Designing a nanobody against a CGNR zinc finger protein

The target is a zinc finger CGNR domain-containing protein from Paenibacillaceae, possibly one domain of it: MDKSPSRNVLGGALWINLANTVRMREHRVTDMLEEPGYLDEWLHDNELHGLNNTAGAASAARRQDLLPELLRLRGVCRLVLEDLDHGGALSDEAFAAMEAEASRLDVALRAERDAQGLPHLITYGQTAVQGVLYPIVRSLFETLASVSSDRIRICEHDDCILHFVDTSKSGKRRWCSMDTCGNRHKAAEFYAKKKQRGH

The starting nanobody, numbered sequentially rather than by an antibody scheme: QVQLVETGGGLVQPGGSLRLSCTASGFTGRFFLLTWYRQAPGKQRELVAVIVSSSGKTNYTDSVRGRFTISRDNTKNMVYLQMNSLKPEDTAVYYCNVDGTSSWGQGTQVTVSS

The predicted pose of the binder on its target:
């Protein structure tokens, strides 16, 4: 079993995972959502393919309807990240874009029983598309309400453009993943120091 | 639709310098990633430089590191590539790109000739 998390979930929040779908791959900037089969992989890794299990997984036709909505929402997520990276606070433009995304949601309430048979009132999307969008938009608002902006960061590795939420106790996380970018940086730093000492 | 216009290319001797510019228009938002690519005859388009708009973080392909500098002007939606110490192997059509989009400009030709 692979214990390292997928690159599709390194952001630590659904909205950041969506923003991270544009990334460095083999020395080029790649929009992963343009890659065949990637949308299904991303939905699976983010546990969105069965979020509204009573509605089932989206059909292929509904996935074609989903992609334009995800691209628009990704644009809002990246606008928010730019504001936080630049000034540490949301601009009026970013908040208006977030508000517009929230106003487009078509959600309803449903009673469900947990494993113990206890009733819970949940919110779900009225369509398969809305079932995917709602939890992403919710994560955006919840993260910004609960996490200091200085904990939402870009990976420090030169070849990486991923963002993440630093949930560590130290607050000093520098890389999207120690198993990849952290180890790459430490290896490069070792060889650079070795060259400086090699006289 | 984003429209990209590259300018600043030309013929230059080895060791010379050029500054490329890219103007982006026809959009209603901000760009996250600004890039320069190049394509030499008979070769695939390759990444040259990237700048993350928010942080100013940059990266370069190894063959241009230390010679080329990517920069941006957020107030004018422009991105630049300063190319110094040009070599014949830098000869290519140069393209800017935003956010990894499939939209491309016409490019600008850079020719480094001895």
């Amino acid at each position: 079993m692979d214990k390292s998390p997928s690159r599709n979930v390194l952001g630590g929040a659904l909205w950041i995972n969506l923003a991270n779908t544009v990334r460095m791959r083999e020395h080029r900037v790649t929009d992963m959502l343009e890659e065949p089969g990637y949308l299904d992989e991303w939905l699976h890794d983010n546990e969105l393919h069965g979020l509204n299990n009573t509605a089932g997984a989206a059909s292929a036709a509904r996935r074609q309807d989903l992609l334009p909505e995800l691209l628009r929402l990704r644009g809002v997520c990246r606008l928010v990240l730019e504001d936080l990276d630049h000034g540490g606070a949301l601009s009026d433009e970013a908040f208006a874009a977030m508000e517009a995304e929230a106003s487009r949601l078509d959600v309803a309430l449903r009673a469900e029983r947990d494993a113990q048979g206890l009733p819970h009132l949940i919110t779900y999307g009225q369509t398969a598309v809305q079932g995917v969008l709602y939890p992403i938009v919710r994560s955006l608002f919840e993260t910004l309400a609960s996490v200091s902006s200085d904990r939402i960061r870009i990976c420090e590795h030169d070849d990486c453009i991923l963002h993440f939420v630093d949930t560590s106790k130290s607050g000093k996380r520098r890389w999207c993943s120690m198993d990849t970018c952290g180890n790459r940086h430490k290896a490069a730093e070792f060889y650079a120091k070795k060259k400086q000492r090699g006289h | 639709q984003v429209q990209l216009v590259e300018t600043g290319g030309g013929l230059v001797q080895p060791g010379g310098s050029l500054r490329l510019s890219c103007t982006a228009s026809g959009f209603t938002g901000r760009f996250f990633l600004l890039t320069w690519y190049r394509q030499a005859p008979g070769k695939q388009r390759e990444l040259v430089a990237v700048i993350v708009s928010s942080s100013g973080k940059t990266n370069y392909t190894d063959s241009v590191r230390g010679r080329f500098t990517i920069s941006r002007d957020n107030t004018k939606n422009m991105v630049y590539l300063q190319m110094n110490s040009l070599k014949p192997e830098d000869t290519a059509v140069y393209y800017c790109n935003v956010d990894g989009t499939s939209s491309w400009g016409q490019g600008t030709q850079v020719t480094v000739s001895s």

All structures and binding effects here are model predictions, and experiments might show something different.

1. What happens if the binder's CDR3 takes two mutations, aspartate 99 to leucine and serine 102 to threonine? The design ranks lower than the start, which is kept. The pair removes a negative charge and adds hydrophobic bulk, but neither design can be placed reliably on the target, so contacts cannot explain the result.

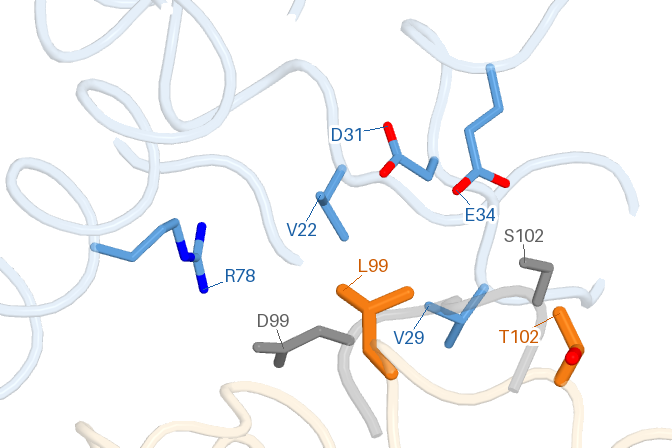
Aspartate 99 to leucine and serine 102 to threonine, with old side chains gray, new ones orange, and target residues including Val22, Asp31 and Arg78 blue. Here and below, any dashes link polar atoms that lie close in one sampled model; the text follows the consensus of the predictions, so the two can differ.

2. What about lysine 57 to arginine, in CDR2? This is predicted to bind worse, and the start stays. Arginine keeps the positive charge but spreads it over a broader, flat group. With both poses uncertain, we cannot tell whether that shape is the reason.

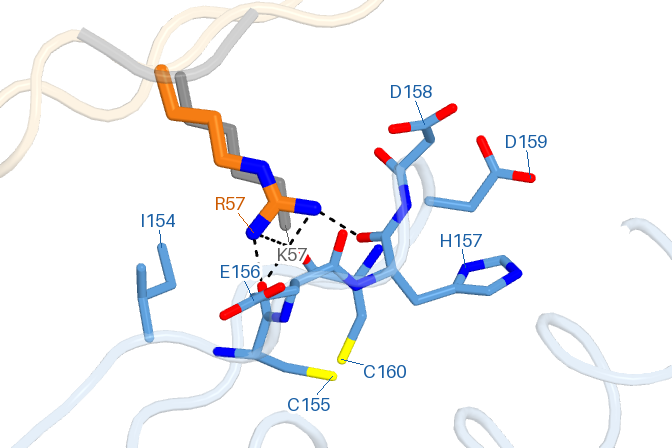
Lysine 57 to arginine, with target residues Ile154 through Cys160.

3. Suppose CDR2 instead takes serine 54 to asparagine and lysine 57 to glutamine? The pair ranks lower and is dropped. Both amides can form hydrogen bonds, though the positive charge at 57 is gone. Again there is no dependable pose from which to read a cause.

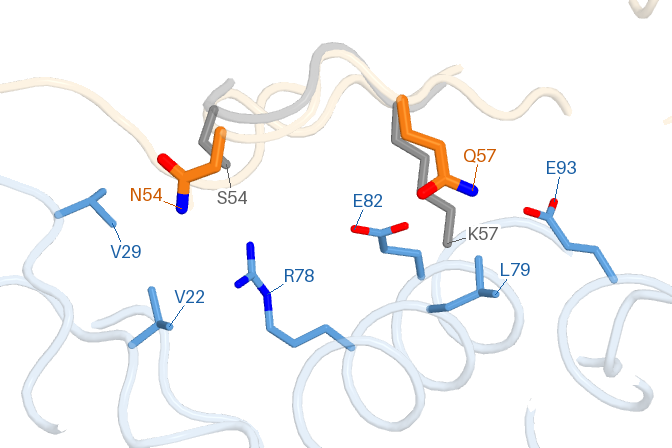
Serine 54 to asparagine and lysine 57 to glutamine, with the old binder laid onto the new pose and target residues including Arg78, Leu79 and Glu82.

4. How does the binder fare with arginine 30 to leucine in CDR1 and serine 53 to aspartate in CDR2? It is predicted to bind worse, so we still hold the starting design. Both mutations make the binder more negative, but its placement remains too uncertain to connect that with any target residue.

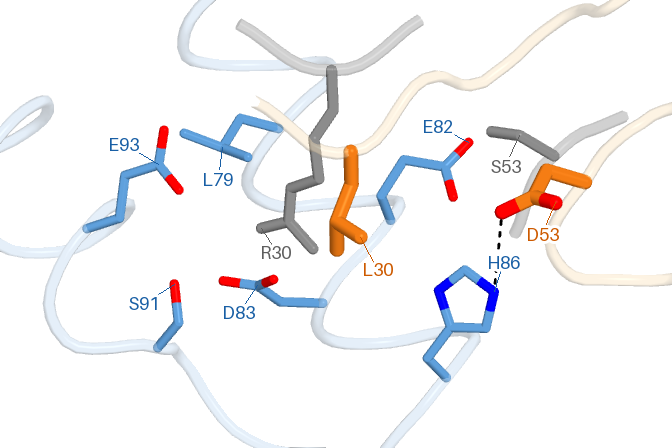
Arginine 30 to leucine and serine 53 to aspartate, with target residues including Glu82, Asp83 and Glu93.

5. And serine 53 to glycine together with serine 55 to isoleucine, both in CDR2? The modelled interface improves, and this becomes the best design so far. The binder now has a well-defined pose, with Gly53 grazing the target's Glu82 and Ile55 resting against its Asp85. Glycine may let the loop turn more easily while isoleucine adds packing surface, but we cannot divide the credit.

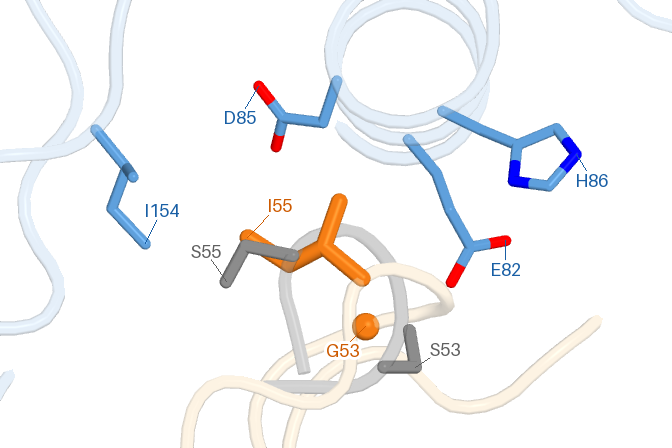
Serine 53 to glycine and serine 55 to isoleucine, with target residues Glu82, Asp85, His86 and Ile154.

6. What follows from valine 52 to proline in the same loop? The design ranks lower, and valine stays. Val52 lies against the target's Ile154 and Ile161, whereas proline keeps only Ile161. The binder's Lys57 gains a salt bridge to the target's Asp158 but loses hydrogen bonds to the backbone of Cys155 and His157, and the binder's Ser54 leaves the target's Glu82. Proline's rigid ring probably reshapes the loop.

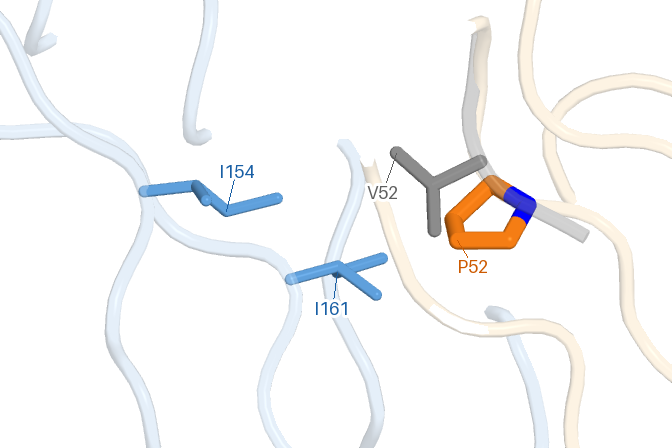
Valine 52 to proline, with target residues Ile154 and Ile161.

7. What do phenylalanine 32 to leucine and leucine 33 to arginine do in CDR1? The modelled interface deteriorates sharply, and both are rejected. Beforehand, Phe32 lies against the target's Arg78, Glu82 and His163, and Leu33 against its Val22, Val29 and Ile161. Afterwards the pose is unreliable. A charge in that hydrophobic patch is a plausible cause, though losing the aromatic ring may also matter.

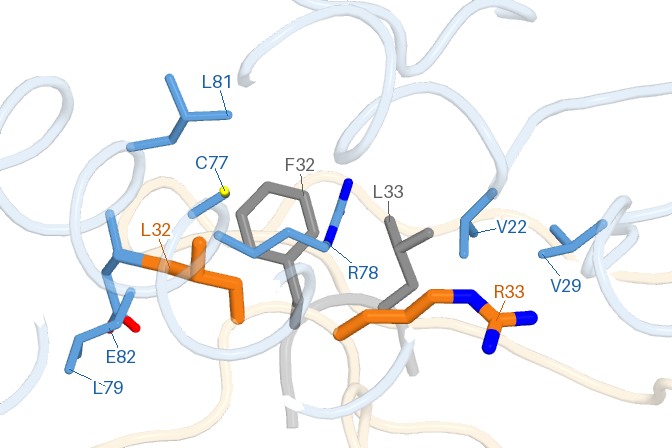
Phenylalanine 32 to leucine and leucine 33 to arginine, with target residues including Val22, Val29, Arg78 and Glu82.

8. Where do arginine 30 to isoleucine in CDR1 and valine 50 to alanine in CDR2 take us? The design ranks far lower, loses its defined pose and is set aside. Arg30 forms salt bridges with the target's Glu82, Asp83 and Glu93, which isoleucine cannot do, while Val50 only brushes the target's Met24 and Val29. The lost charge is the likelier cause and would fit round 4, but neither round changes Arg30 alone.

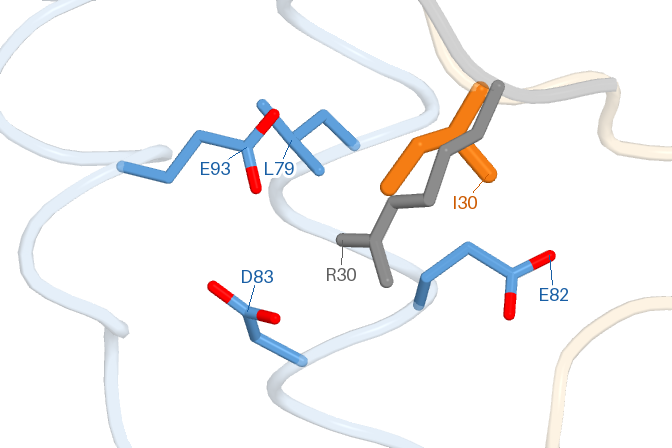
Arginine 30 to isoleucine, with target residues Leu79, Glu82, Asp83 and Glu93.

9. What is the effect of threonine 35 to leucine in CDR1 with threonine 101 to alanine in CDR3? The binder is predicted to bind worse, so both threonines remain. Thr35 sits against the target's Val29, and Thr101 makes only glancing contact with its Glu34. Leucine may be too large beside Val29, but the mutant's uncertain pose leaves that open.

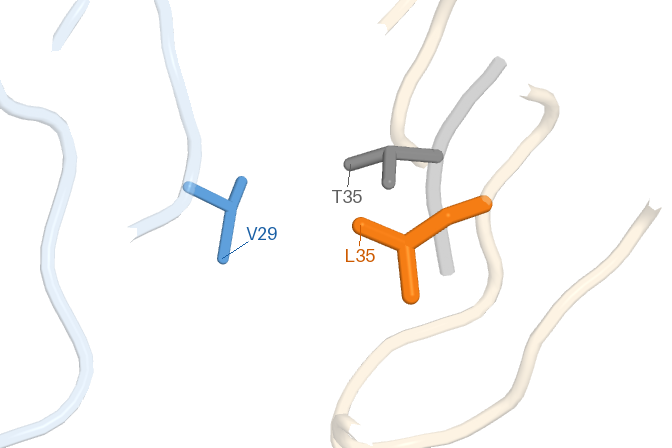
Threonine 35 to leucine, with target residue Val29.

10. What if CDR1 takes glycine 29 to tyrosine? This ranks higher and becomes the best design so far. Glycine has no lasting contact with the target, whereas tyrosine lies on the target's helical residues Gly75, Val76, Leu79 and Ala97. These small or nonpolar residues offer a surface that suits a flat ring, which probably explains the gain. A close approach of like charges, the binder's Arg45 and the target's Arg28, also disappears.

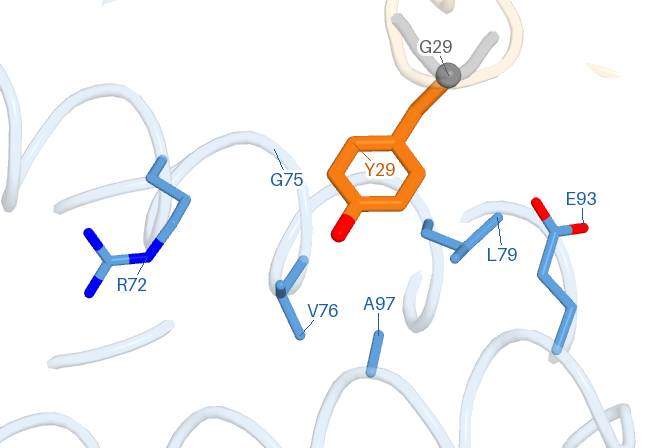
Glycine 29 to tyrosine, with target residues including Gly75, Val76, Leu79 and Ala97.

11. How does lysine 57 to phenylalanine turn out in CDR2? It is predicted to bind far worse, and lysine is kept. Lys57 runs along the target's Ile154 and hydrogen bonds to the backbone of Cys155, His157 and Cys160. Phenylalanine cannot donate those bonds, and the pose becomes uncertain. Since arginine also ranks lower, as does the pair containing glutamine, the site seems to want lysine's slender chain and compact charged tip.

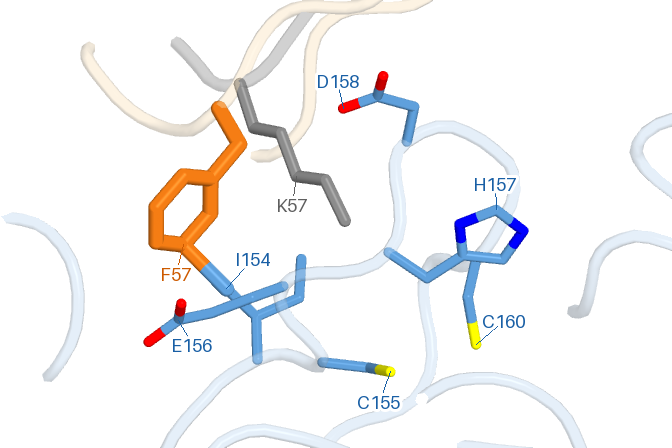
Lysine 57 to phenylalanine, with target residues including Ile154, Cys155, His157 and Cys160.

12. What comes of leucine 33 to isoleucine in CDR1 and glycine 100 to alanine in CDR3? The modelled interface improves greatly, giving a new best design so far. Ile33 keeps leucine's partners on the target, Val22, Val29 and Ile161. Where Gly100 only skims the target's Val29, Asp31 and Glu34, alanine settles against Val29, Thr30 and Asp31. The binder's Ser54 also gains a hydrogen bond to the target's Asp85. A closer fit against the target's strands is a reasonable inference, though either mutation could be responsible.

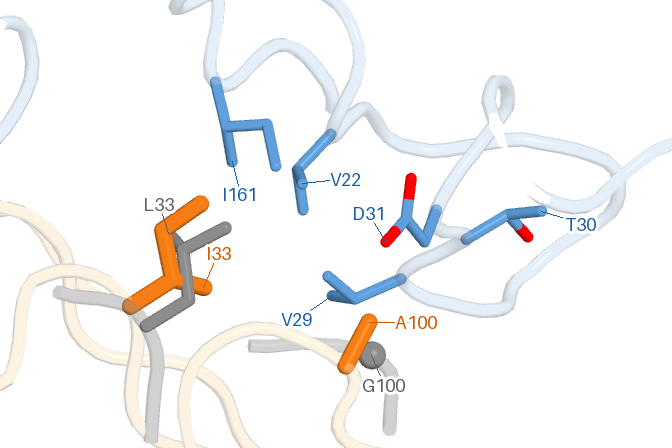
Leucine 33 to isoleucine and glycine 100 to alanine, with target residues Val22, Val29, Thr30, Asp31 and Ile161.

13. Now what about phenylalanine 32 to isoleucine in CDR1 and glycine 53 to alanine in CDR2? The design ranks much lower and is discarded. Phe32 reaches the target's Arg78, Leu81, Glu82 and His163, but isoleucine keeps only Arg78 and Glu82. Ala53 lacks glycine's light contact with the target's Glu82 and Asp85. Despite some new contacts elsewhere, the binder's Ile33 loses the target's Val22, and its Val52 loses Ile161. The smaller side chain at 32, the stiffer loop at 53, or both may unseat the binder.

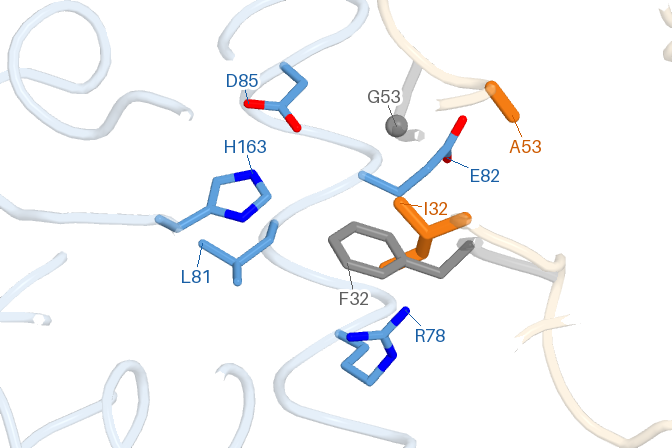
Phenylalanine 32 to isoleucine and glycine 53 to alanine, with target residues Arg78, Leu81, Glu82, Asp85 and His163.

14. What happens when CDR3 takes aspartate 99 to glutamate and alanine 100 to glycine? Predicted binding is worse, and neither mutation is kept. Glu99 preserves the salt bridge to the target's Arg78 but no longer packs against it as aspartate does. Gly100 trades alanine's packing on the target's Val29, Thr30 and Asp31 for a backbone hydrogen bond to Asp31. Other contacts form, but the binder's Ser54 loses its bond to the target's Asp85. This fits a useful role for Ala100 without isolating it.

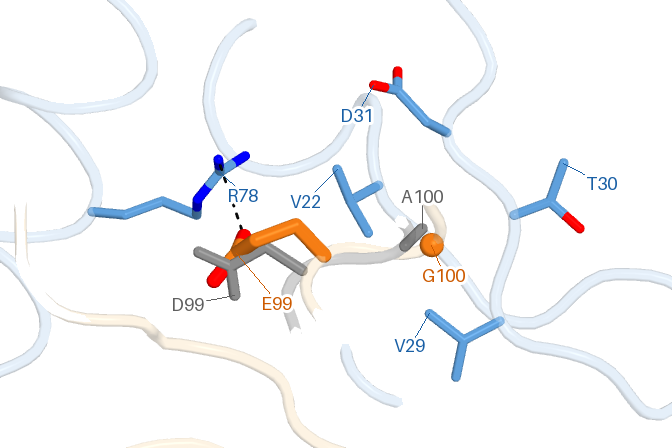
Aspartate 99 to glutamate and alanine 100 to glycine, with target residues including Val29, Thr30, Asp31 and Arg78.

15. And phenylalanine 32 to leucine in CDR1 with aspartate 99 to valine in CDR3? The modelled interface deteriorates badly, and the pair is rejected. Leu32 keeps the target's Arg78 and Glu82 but misses Leu81 and His163. Val99 touches the target's Val22 and gives up the salt bridge to Arg78. The binder's Arg30 also loses its salt bridge to the target's Glu82. Reduced packing and lost charge pairing may both contribute.

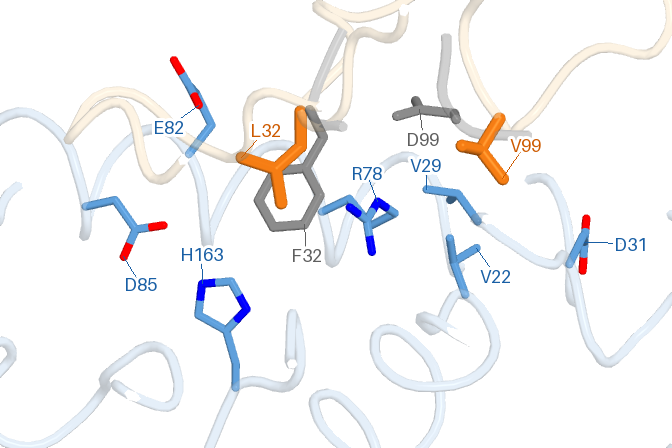
Phenylalanine 32 to leucine and aspartate 99 to valine, with target residues including Val22, Arg78, Glu82 and His163.

The best design overall comes from round 12, with a confidently modelled interface and a rank far above the start. It carries glycine 29 to tyrosine, leucine 33 to isoleucine, serine 53 to glycine, serine 55 to isoleucine and glycine 100 to alanine.

Its sequence is: QVQLVETGGGLVQPGGSLRLSCTASGFTYRFFILTWYRQAPGKQRELVAVIVGSIGKTNYTDSVRGRFTISRDNTKNMVYLQMNSLKPEDTAVYYCNVDATSSWGQGTQVTVSS

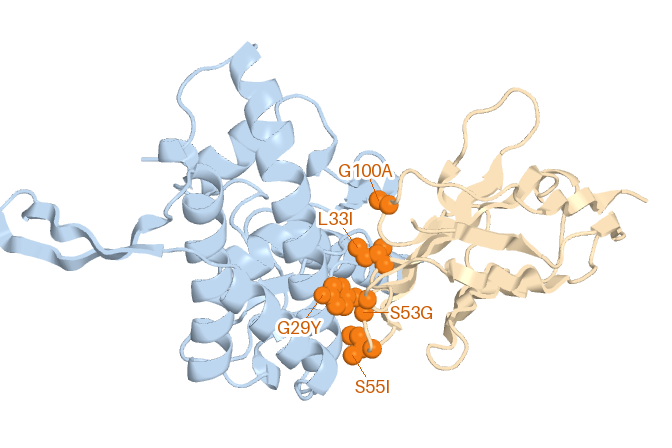
The final complex, with the target pale blue, the binder pale orange and side chains that differ from the start as orange spheres.

So what does this target want? Against its helices, the predictions favor aromatic rings at binder positions 29 and 32, arginine at 30 for the acidic Glu82, Asp83 and Glu93, and aspartate at 99 for Arg78. Against its strands, they favor compact side chains: isoleucine at 33, threonine at 35, valine at 52 and alanine at 100. In CDR2 they favor glycine at 53, serine at 54 bonding to the target's Glu82 and Asp85, isoleucine at 55 against its His86, and lysine at 57 for the backbone of its loop from Cys155 to Cys160. The binder's Tyr37, Leu47, Asn59 and Arg72 also contact the target but are untested.

The predictions argue against proline at 52, replacing Lys57, shrinking Phe32, putting a charge at 33, and removing the charges at 30 or 99. The evidence is clearest at 29, 52 and 57, where mutations are tested singly, and the rest depends on paired mutations.